Researcher: The target is an HTH arsR-type domain-containing protein from Bacillota: MDVAHAQVDVQELADLFKVLGDPTRIRIVQQLLNKEMCVTDIAESMGMGQSAISHQLRVLRQARLVTFRKEGKTVMYSLNDEHVVMLLSQGIEHVSHQ

The starting binder is an antibody Fv: VH: EVQLVESGGGLVQPGGSLRLSCAASGFTISSNLIHWVRQAPGKGLEWVGWIYTKIGRADYADSVKGRFTISADTSKNTAYLQMNSLRAEDTAVYYCARLFDGDNYWGQGTLVTVSS VL: DIQMTQSPSSLSASVGDRVTITCRASQDIYKILAWYQQKPGKAPKLLIYSASTLHSGVPSRFSGSGSGTDFTLTISSLQPEDFATYYCQQYQLRSYTFGQGTKVEIK

Predicted structure:
Amino acid sequence: MDVAHAQVDVQELADLFKVLGDPTRIRIVQQLLNKEMCVTDIAESMGMGQSAISHQLRVLRQARLVTFRKEGKTVMYSLNDEHVVMLLSQGIEHVSHQ
Amino acid sequence: EVQLVESGGGLVQPGGSLRLSCAASGFTISSNLIHWVRQAPGKGLEWVGWIYTKIGRADYADSVKGRFTISADTSKNTAYLQMNSLRAEDTAVYYCARLFDGDNYWGQGTLVTVSS
Amino acid sequence: DIQMTQSPSSLSASVGDRVTITCRASQDIYKILAWYQQKPGKAPKLLIYSASTLHSGVPSRFSGSGSGTDFTLTISSLQPEDFATYYCQQYQLRSYTFGQGTKVEIK
Repeated sequence: MDVAHAQVDVQELADLFKVLGDPTRIRIVQQLLNKEMCVTDIAESMGMGQSAISHQLRVLRQARLVTFRKEGKTVMYSLNDEHVVMLLSQGIEHVSHQ
Repeated sequence: EVQLVESGGGLVQPGGSLRLSCAASGFTISSNLIHWVRQAPGKGLEWVGWIYTKIGRADYADSVKGRFTISADTSKNTAYLQMNSLRAEDTAVYYCARLFDGDNYWGQGTLVTVSS
Repeated sequence: DIQMTQSPSSLSASVGDRVTITCRASQDIYKILAWYQQKPGKAPKLLIYSASTLHSGVPSRFSGSGSGTDFTLTISSLQPEDFATYYCQQYQLRSYTFGQGTKVEIK
């Protein structure tokens, strides 16, 4: 699809960036850029409580920035799709000077 | 124009190894996910894995984890599929592909036959 | 992994018929679904991505619909060149998966 000519809901696009405009949520999605993780692993890695991480994951999932699958009794989270990977990678590249 | 060209297929005995190549032109593999997809004769399509060299990450289908490794040489704009411990059920045409919405490009495929 | 189940496995139809193929995901994939056509000896050809977006150069008789878990590919008026095998594919980041395929045969 030609992005320049695509019909887009400007408010929906703005809301997406508002969700990403949070350092805690950015840290979570950056962790998920590297690998699939459960809530416990994310919480441990970030030094935060599991309920706080679960809340952030719910916000991210509602924005379709993350998805999940069940692996036995464990829920494993990942970035939703390649668009999210590309968006984060480009943003990281842009803000990196070295 | 975008092109993907697979090579390296052939006949190999069970337990053997083979390395496939995917030479890309018209785009840079270092900035894109590159996929391997296979199709056994007369069967459906099966995703094998992908690599994204920008962050050094690859993912694999459960059927090939531990036996197959995807890598890339960005200076040659080429991705590789290293297949070890090959089994008869790995017999397939192997495609490399770019699978990103309308950026959908497949190579011609290369046949791997695993037989005694 | 997310299972993708197509229905039917095969069908026969006449030129001009309306053909419908369905695909069901084992979990909510929103609209992250593609449809492919494959003819013998050829690589798959993209028809539709994002559930309903027609790929450039694909005839308008092809359409896709659905969101969440249930998706449909429709050929509004089957043509002789449409006999092929059709695959759905979910492409969320973790483990891309294809449906088992639907073979469309012309009577």

How does it sit?

Modeller: The structures and binding effects here are all computed, not measured. Numbering is sequential along each chain; binder residues carry VH or VL, and unprefixed contact partners are the target's.

VH L33, VH Y52, VH F100 and VL L93 gather around the target helix bearing E82, H83, V85 and M86. VH R57 reaches the backbone of target L32 and L33, while CDR-L1 lies by R64 and F68.

Researcher: VH K54 forms a salt bridge with E93, VH R57 hydrogen-bonds to that backbone, and VH D101 to H83. Is VH K54N/R57H/D101L better, worse or the same?

Modeller: Far worse, by prediction, so the start remains the baseline. No reliable pose emerges. Disturbing several polar anchors together may be responsible, but their effects cannot be separated.

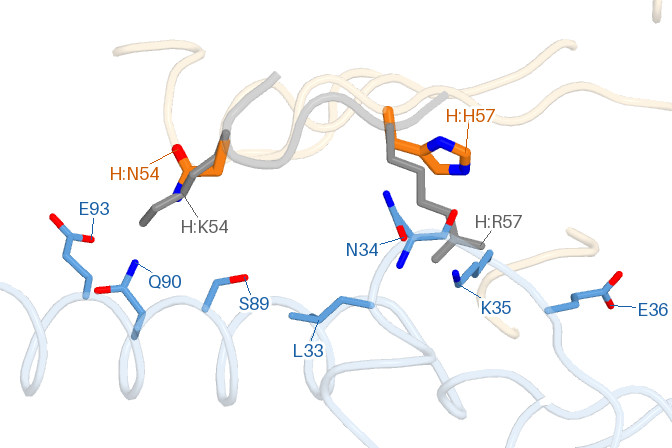
VH R57H and VH K54N near target L33, N34 and E93, with old side chains gray, new ones orange and target residues blue. These views use one predicted model apiece and draw its polar contacts as dashes; the description keeps to bonds found in a majority of the models.

Researcher: VL I32 in CDR-L1 only grazes N80 and D81. Does VL I32L tend to improve or spoil binding?

Modeller: It improves predicted binding and becomes the baseline. Leucine rests against D81, probably because branching farther from the backbone lets the same hydrophobic bulk fit more closely.

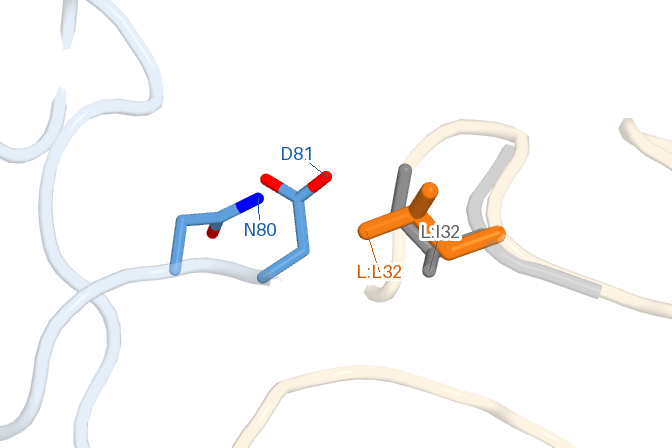
VL I32L beside target N80 and D81.

Researcher: VH L33 touches E82, VH D103 has no stable contact, and VL R94 pairs with E36 while lying against the similarly charged R69. Evaluate VH L33F/D103N with VL R94N: better binder, worse or equivalent?

Modeller: A better predicted binder, and all three carry forward. VH F33 covers E82, V85 and M86, while VL N94 just brushes E36 and S78. E82 trades its salt bridge with VH R98 for a hydrogen bond with VH H35, and VH K54 meets S89. Broader aromatic packing and less repulsion near R69 are both plausible causes.

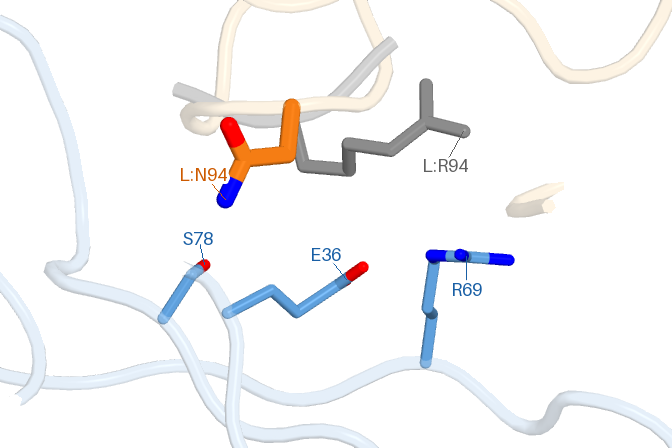
VL R94N among target E36, R69 and S78.

Researcher: VH Y52 contacts V85 and M86, VH R57 spans target L32 through K35, and VH F100 covers E82, H83 and M86. Does VH Y52L/R57N/F100H bind more poorly, as my colleague thinks?

Modeller: Yes, it is predicted to, and is dropped. VH L52 hardly reaches V85, VH N57 bonds to the N34 backbone, and VH H100 bonds to E82 but leaves M86. Thinner aromatic cover over the helix may be the cost.

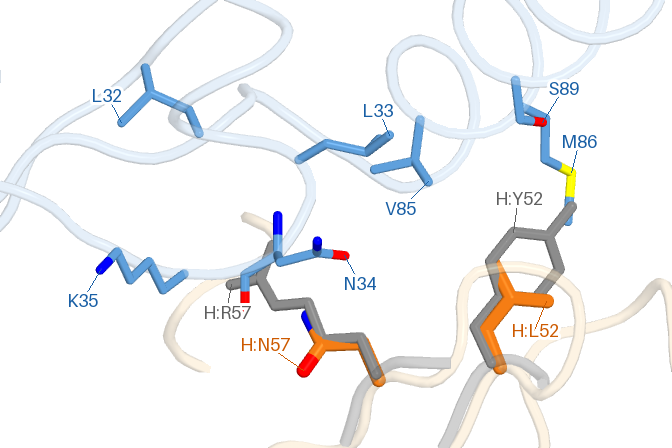
VH R57N and VH Y52L near target N34, V85 and M86.

Researcher: VH S30 in CDR-H1 has no lasting target contact. Is VH S30R an upgrade or a downgrade?

Modeller: Neither; the prediction is a sideways move, so serine stays. Arginine finds no steady partner either, which probably explains the indifference.

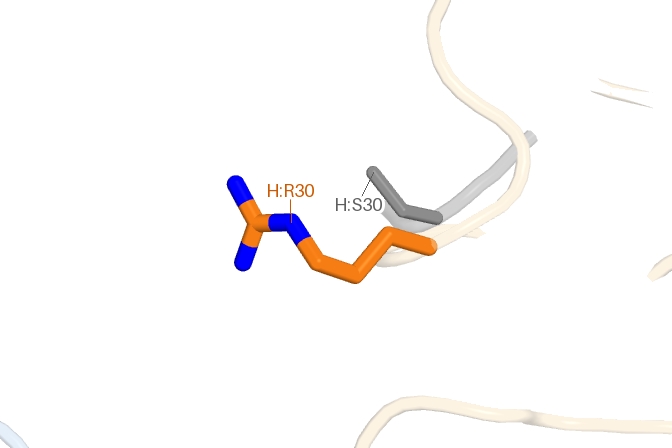
VH S30R, with no target residue close enough to draw.

Researcher: VH R57 in CDR-H2 bonds to the backbone of target L32 and L33. How does VH R57F change binding?

Modeller: It erodes predicted binding, so arginine stays. Phenylalanine lies against target L33, N34 and K35, and VL L93 gains contact with E82. The ring cannot donate those hydrogen bonds, however, suggesting that this exposed backbone needs a polar partner.

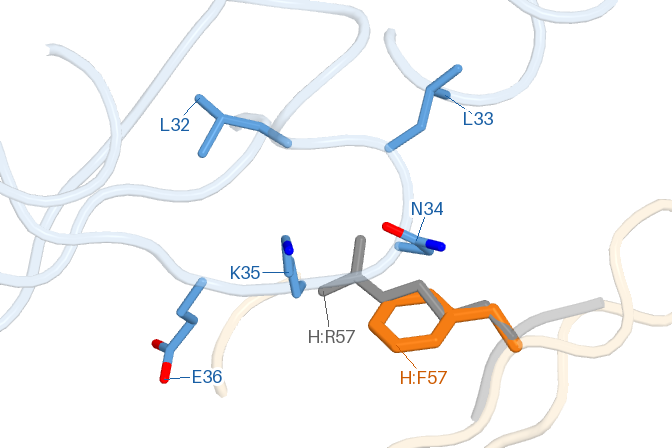
VH R57F beside target L32 through E36.

Researcher: The VL D28 backbone bonds to R61, framework VL Y49 grazes M1, and VL N94 brushes E36 and S78. Is VL D28G/Y49E/N94Y better, worse or the same?

Modeller: Far worse in the prediction, and discarded. VL G28 and VL E49 make no stable contact. VL Y94 settles against K35, E36 and S78 and bonds to the target L32 backbone. The pose shifts: VH R57 loses its bond to that backbone, VH F100 leaves M86, and VH D101 releases H83. Accommodating tyrosine may displace these anchors, though the other changes could contribute.

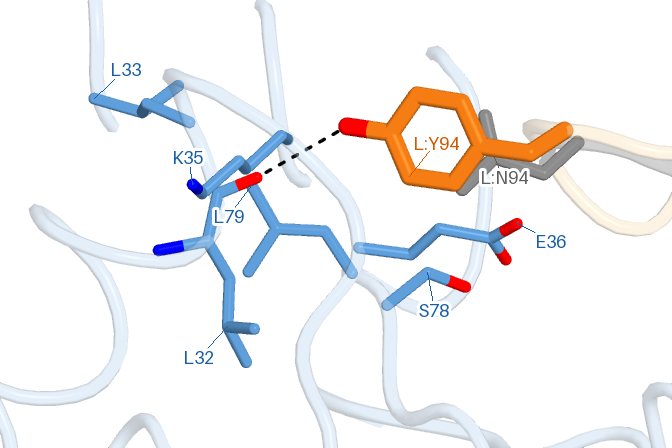
VL N94Y near target L32, K35, E36 and S78.

Researcher: VL Y30 leans on R64, and VL Y49 grazes M1. VL L93 nestles against L79, D81 and V85, bonding backbone to backbone with N80. Does VL Y30F/Y49H/L93I improve or spoil binding?

Modeller: Neither, as modelled; the baseline holds. VL F30 retains R64, VL H49 has no steady partner, and VL I93 keeps leucine's interactions while also touching N80 and E82. The conservative swaps seem to preserve what matters.

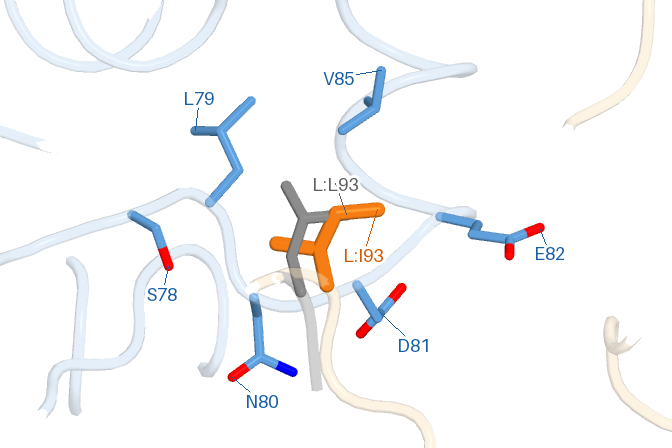
VL L93I among target L79, N80, D81, E82 and V85.

Researcher: Evaluate VL Y30F alone, where tyrosine rests on R64: better, worse or equivalent?

Modeller: Equivalent by prediction, and not adopted. The ring still meets R64, so the hydroxyl looks dispensable. Elsewhere, VL D1 gains a backbone bond with K70 and VH Y52 leaves M86.

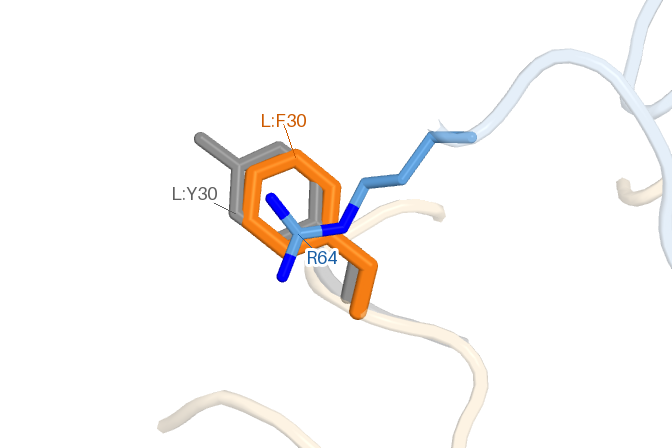
VL Y30F beside target R64.

Researcher: VH K54 touches S89 and pairs with E93, VH D101 bonds to H83, and VL Y30 meets R64. My colleague expects VH K54N/D101H with VL Y30M to bind more poorly. Is that so?

Modeller: Yes, predicted binding is far poorer, with no dependable pose, so the baseline stands. The first variant also replaced VH K54 and VH D101, hinting that their polar contacts with the helix matter, although neither is isolated.

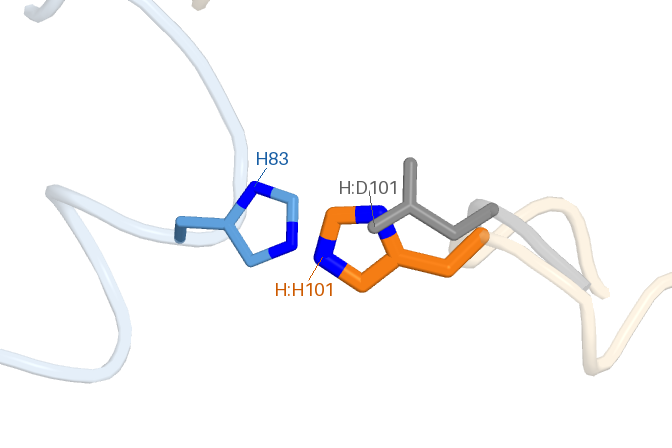
VH D101H near target H83, with the variant laid onto the earlier pose.

Researcher: VH S30 has no steady partner, VH S31 skims M86, and VL Y30 rests on R64. Is VH S30R/S31D with VL Y30G an upgrade or a downgrade?

Modeller: A predicted upgrade, and the new baseline. VH R30 remains unengaged, VH D31 still skims M86, and VL G30 scarcely reaches R64. VL D28 now forms a salt bridge with R64 and VL Q27 settles on F68, while VH K54 leaves S89. Removing the ring may let CDR-L1 fit more closely. VH S30R did little alone, but VH S31D could share the credit.

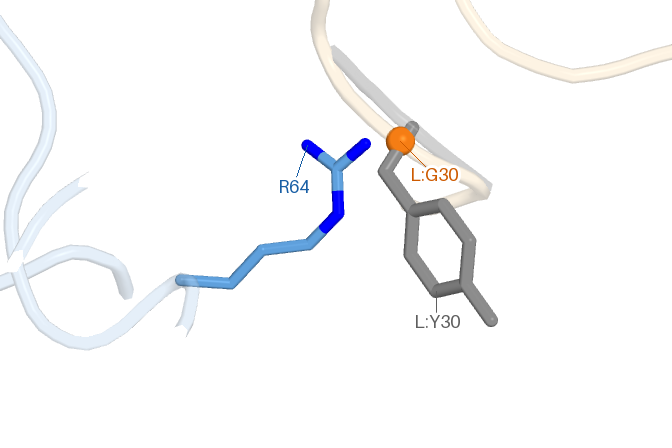
VL Y30G beside target R64.

Researcher: With VL G30 only brushing R64, how does VL G30R change binding?

Modeller: It weakens modelled binding, so glycine stays. Arginine bonds to N80 and the backbones of R61 and V66, and VL N94 engages E36. But it brings positive charge near R61 and R64, and VL D28 loses its bonds to both. Those costs apparently outweigh the added hydrogen bonds.

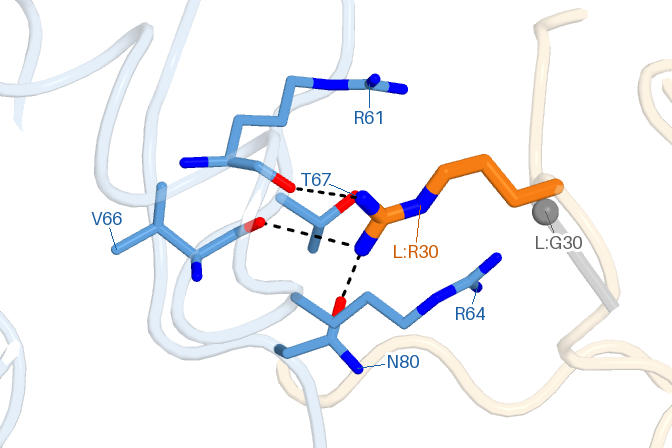
VL G30R near target R61, R64, V66 and N80, with the old binder laid onto the new pose.

Researcher: VH Y52 rests on V85, VH R98 has no lasting contact, and VH F100 covers E82 and H83. Is VH Y52K/R98N/F100Y better, worse or the same?

Modeller: Far worse by prediction, and set aside. There is no trustworthy pose to explain it. Lysine may suit the nonpolar V85 poorly, or the other changes may reshape CDR-H3.

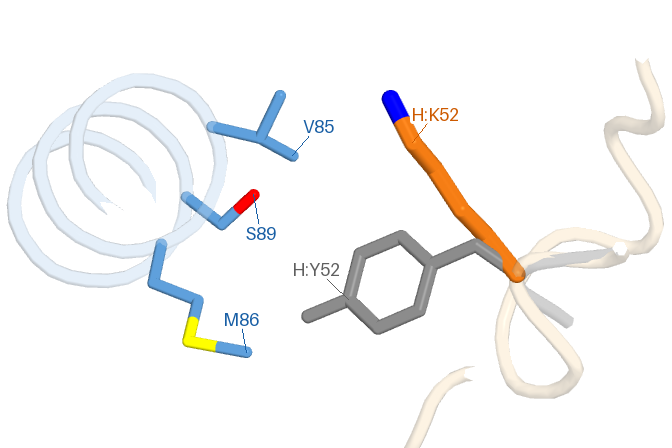
VH Y52K near target V85, M86 and S89, with the variant laid onto the earlier pose.

Researcher: VH F33 covers E82, V85 and M86, VL Q92 bonds to T67, and VL L93 holds the N80 backbone. Does VH F33I with VL Q92D/L93P improve or spoil binding?

Modeller: It badly spoils predicted binding, so none is kept. No convincing pose forms. Proline lacks a backbone NH and constrains the loop, which could disrupt pairing with N80, but losing the aromatic ring or adding a charge could also hurt.

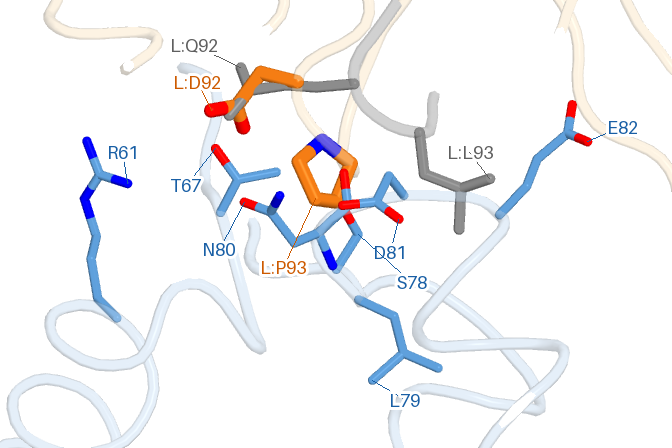
VL Q92D/L93P near target T67, L79 and N80, with the variant laid onto the earlier pose.

Researcher: VH R57 still bonds to the backbone of target L32 and L33 and touches N34 and K35. Evaluate VH R57N alone: better, worse or equivalent?

Modeller: Equivalent as computed, so arginine remains. Asparagine bonds to the backbone of target L33 and N34. VH Y52 and VH K54 gain contacts with S89, while VH D62 moves away from R69 and E71. Hydrogen bonding seems more important here than charge, which points toward the aromatic replacements in the earlier VH Y52L/R57N/F100H setback.

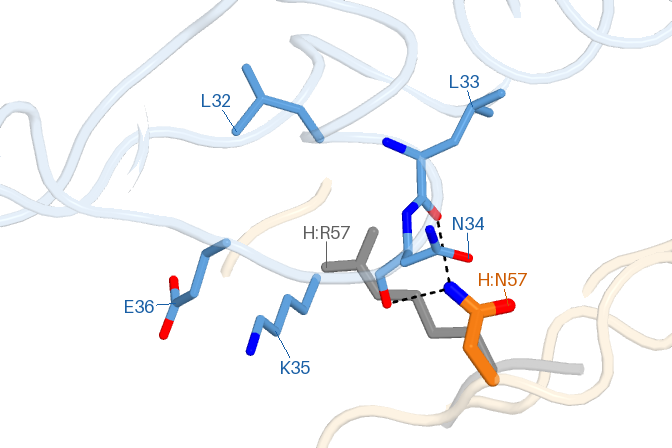
VH R57N beside target L32 through E36.

Researcher: VH H35 bonds to E82, VL Q27 to T67 and the F68 backbone, and VL D28 to R61 and R64. Is my colleague justified in expecting poorer binding from VH H35K with VL Q27V/D28E?

Modeller: Yes, far poorer in the prediction; the baseline holds. VH K35 forms a salt bridge with E82 and VL E28 keeps one with R64. Yet VL V27 disengages, the R61 bond disappears, and R69 loses its bridges to VH D62 and VL D1. Valine cannot replace glutamine's hydrogen bonds, which may loosen the hold on this strand.

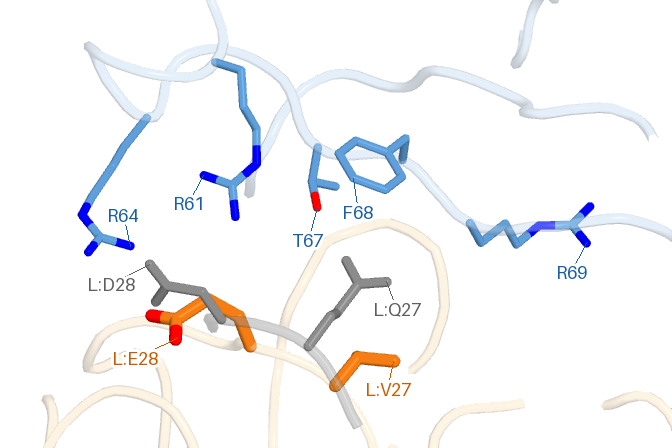
VL Q27V/D28E near target R61, R64, T67 and F68.

Researcher: VH H35 bonds to E82, VL D28 to R61 and R64, and VL Q92 to T67. Is VH H35R with VL D28Y/Q92Y an upgrade or a downgrade?

Modeller: A large predicted downgrade, and not retained. Without a credible pose the cause is uncertain, but bulkier side chains could crowd these polar contacts.

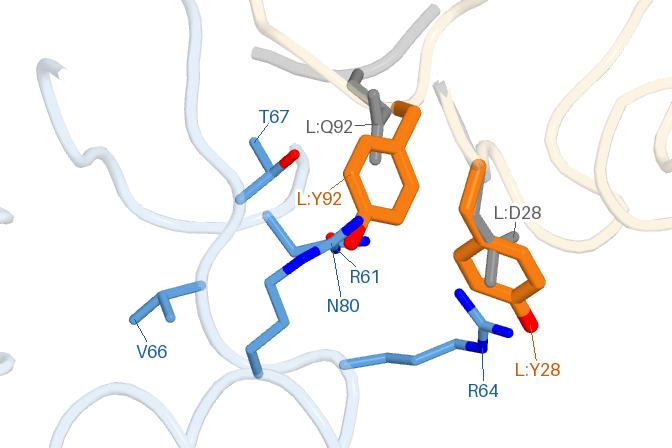
VL D28Y/Q92Y near target R61, R64 and T67, with the variant laid onto the earlier pose.

Researcher: VL L93 in CDR-L3 fits against L79, D81 and V85 and pairs with the N80 backbone. How does VL L93A change binding?

Modeller: It erodes predicted binding, so leucine stays. The backbone bond survives, but the side-chain packing vanishes. VL Y96 settles against E82, and VH D62 loses R69. Since isoleucine was tolerated in a combined variant, this site probably needs hydrophobic bulk.

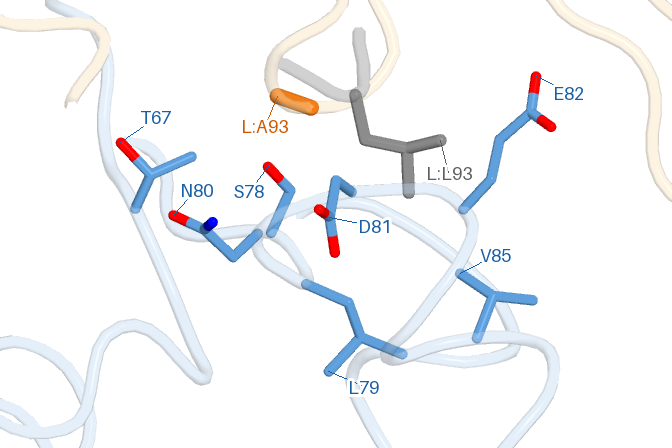
VL L93A among target L79, N80, D81 and V85.

Researcher: Which design is best overall?

Modeller: The one carrying VH S30R/S31D/L33F/D103N and VL Y30G/I32L/R94N: VH: EVQLVESGGGLVQPGGSLRLSCAASGFTIRDNFIHWVRQAPGKGLEWVGWIYTKIGRADYADSVKGRFTISADTSKNTAYLQMNSLRAEDTAVYYCARLFDGNNYWGQGTLVTVSS VL: DIQMTQSPSSLSASVGDRVTITCRASQDIGKLLAWYQQKPGKAPKLLIYSASTLHSGVPSRFSGSGSGTDFTLTISSLQPEDFATYYCQQYQLNSYTFGQGTKVEIK

It is predicted to bind far better than the start, with moderate confidence in its interface.

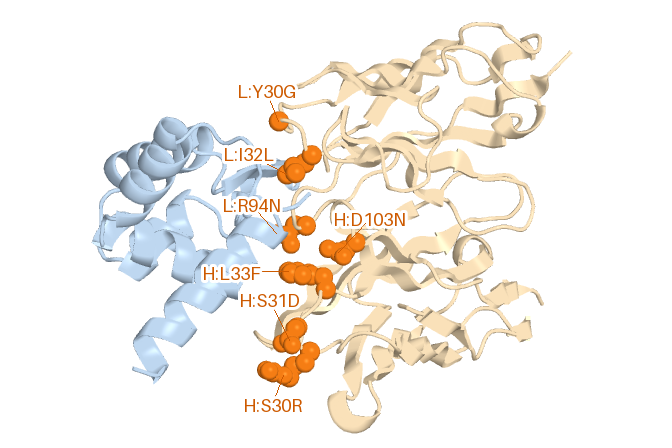
The final complex, with the target pale blue, the binder pale orange and side chains that differ from the start as orange spheres.

Researcher: What does this target want from a binder?

Modeller: The predictions favor aromatic cover over the helix from E82 to M86, supplied by VH F33, VH Y52 and VH F100. Beside them, they favor a large aliphatic side chain at VL 93, its backbone paired with N80, and leucine at VL 32 against D81.

Around that core, they favor polar partners: arginine or asparagine at VH 57 for exposed backbone, VH H35 for E82, VH D101 for H83, VH K54 for E93, and VL Q27 and VL Q92 for the T67 strand. VL D28 suits R64, apparently helped by glycine at VL 30. Many of these preferences rest on combined changes and remain tentative.

They disfavor positive charge beside R61 and R64, a nonpolar ring at VH 57, shrinking VL 93, and new contacts that come at the expense of established anchors.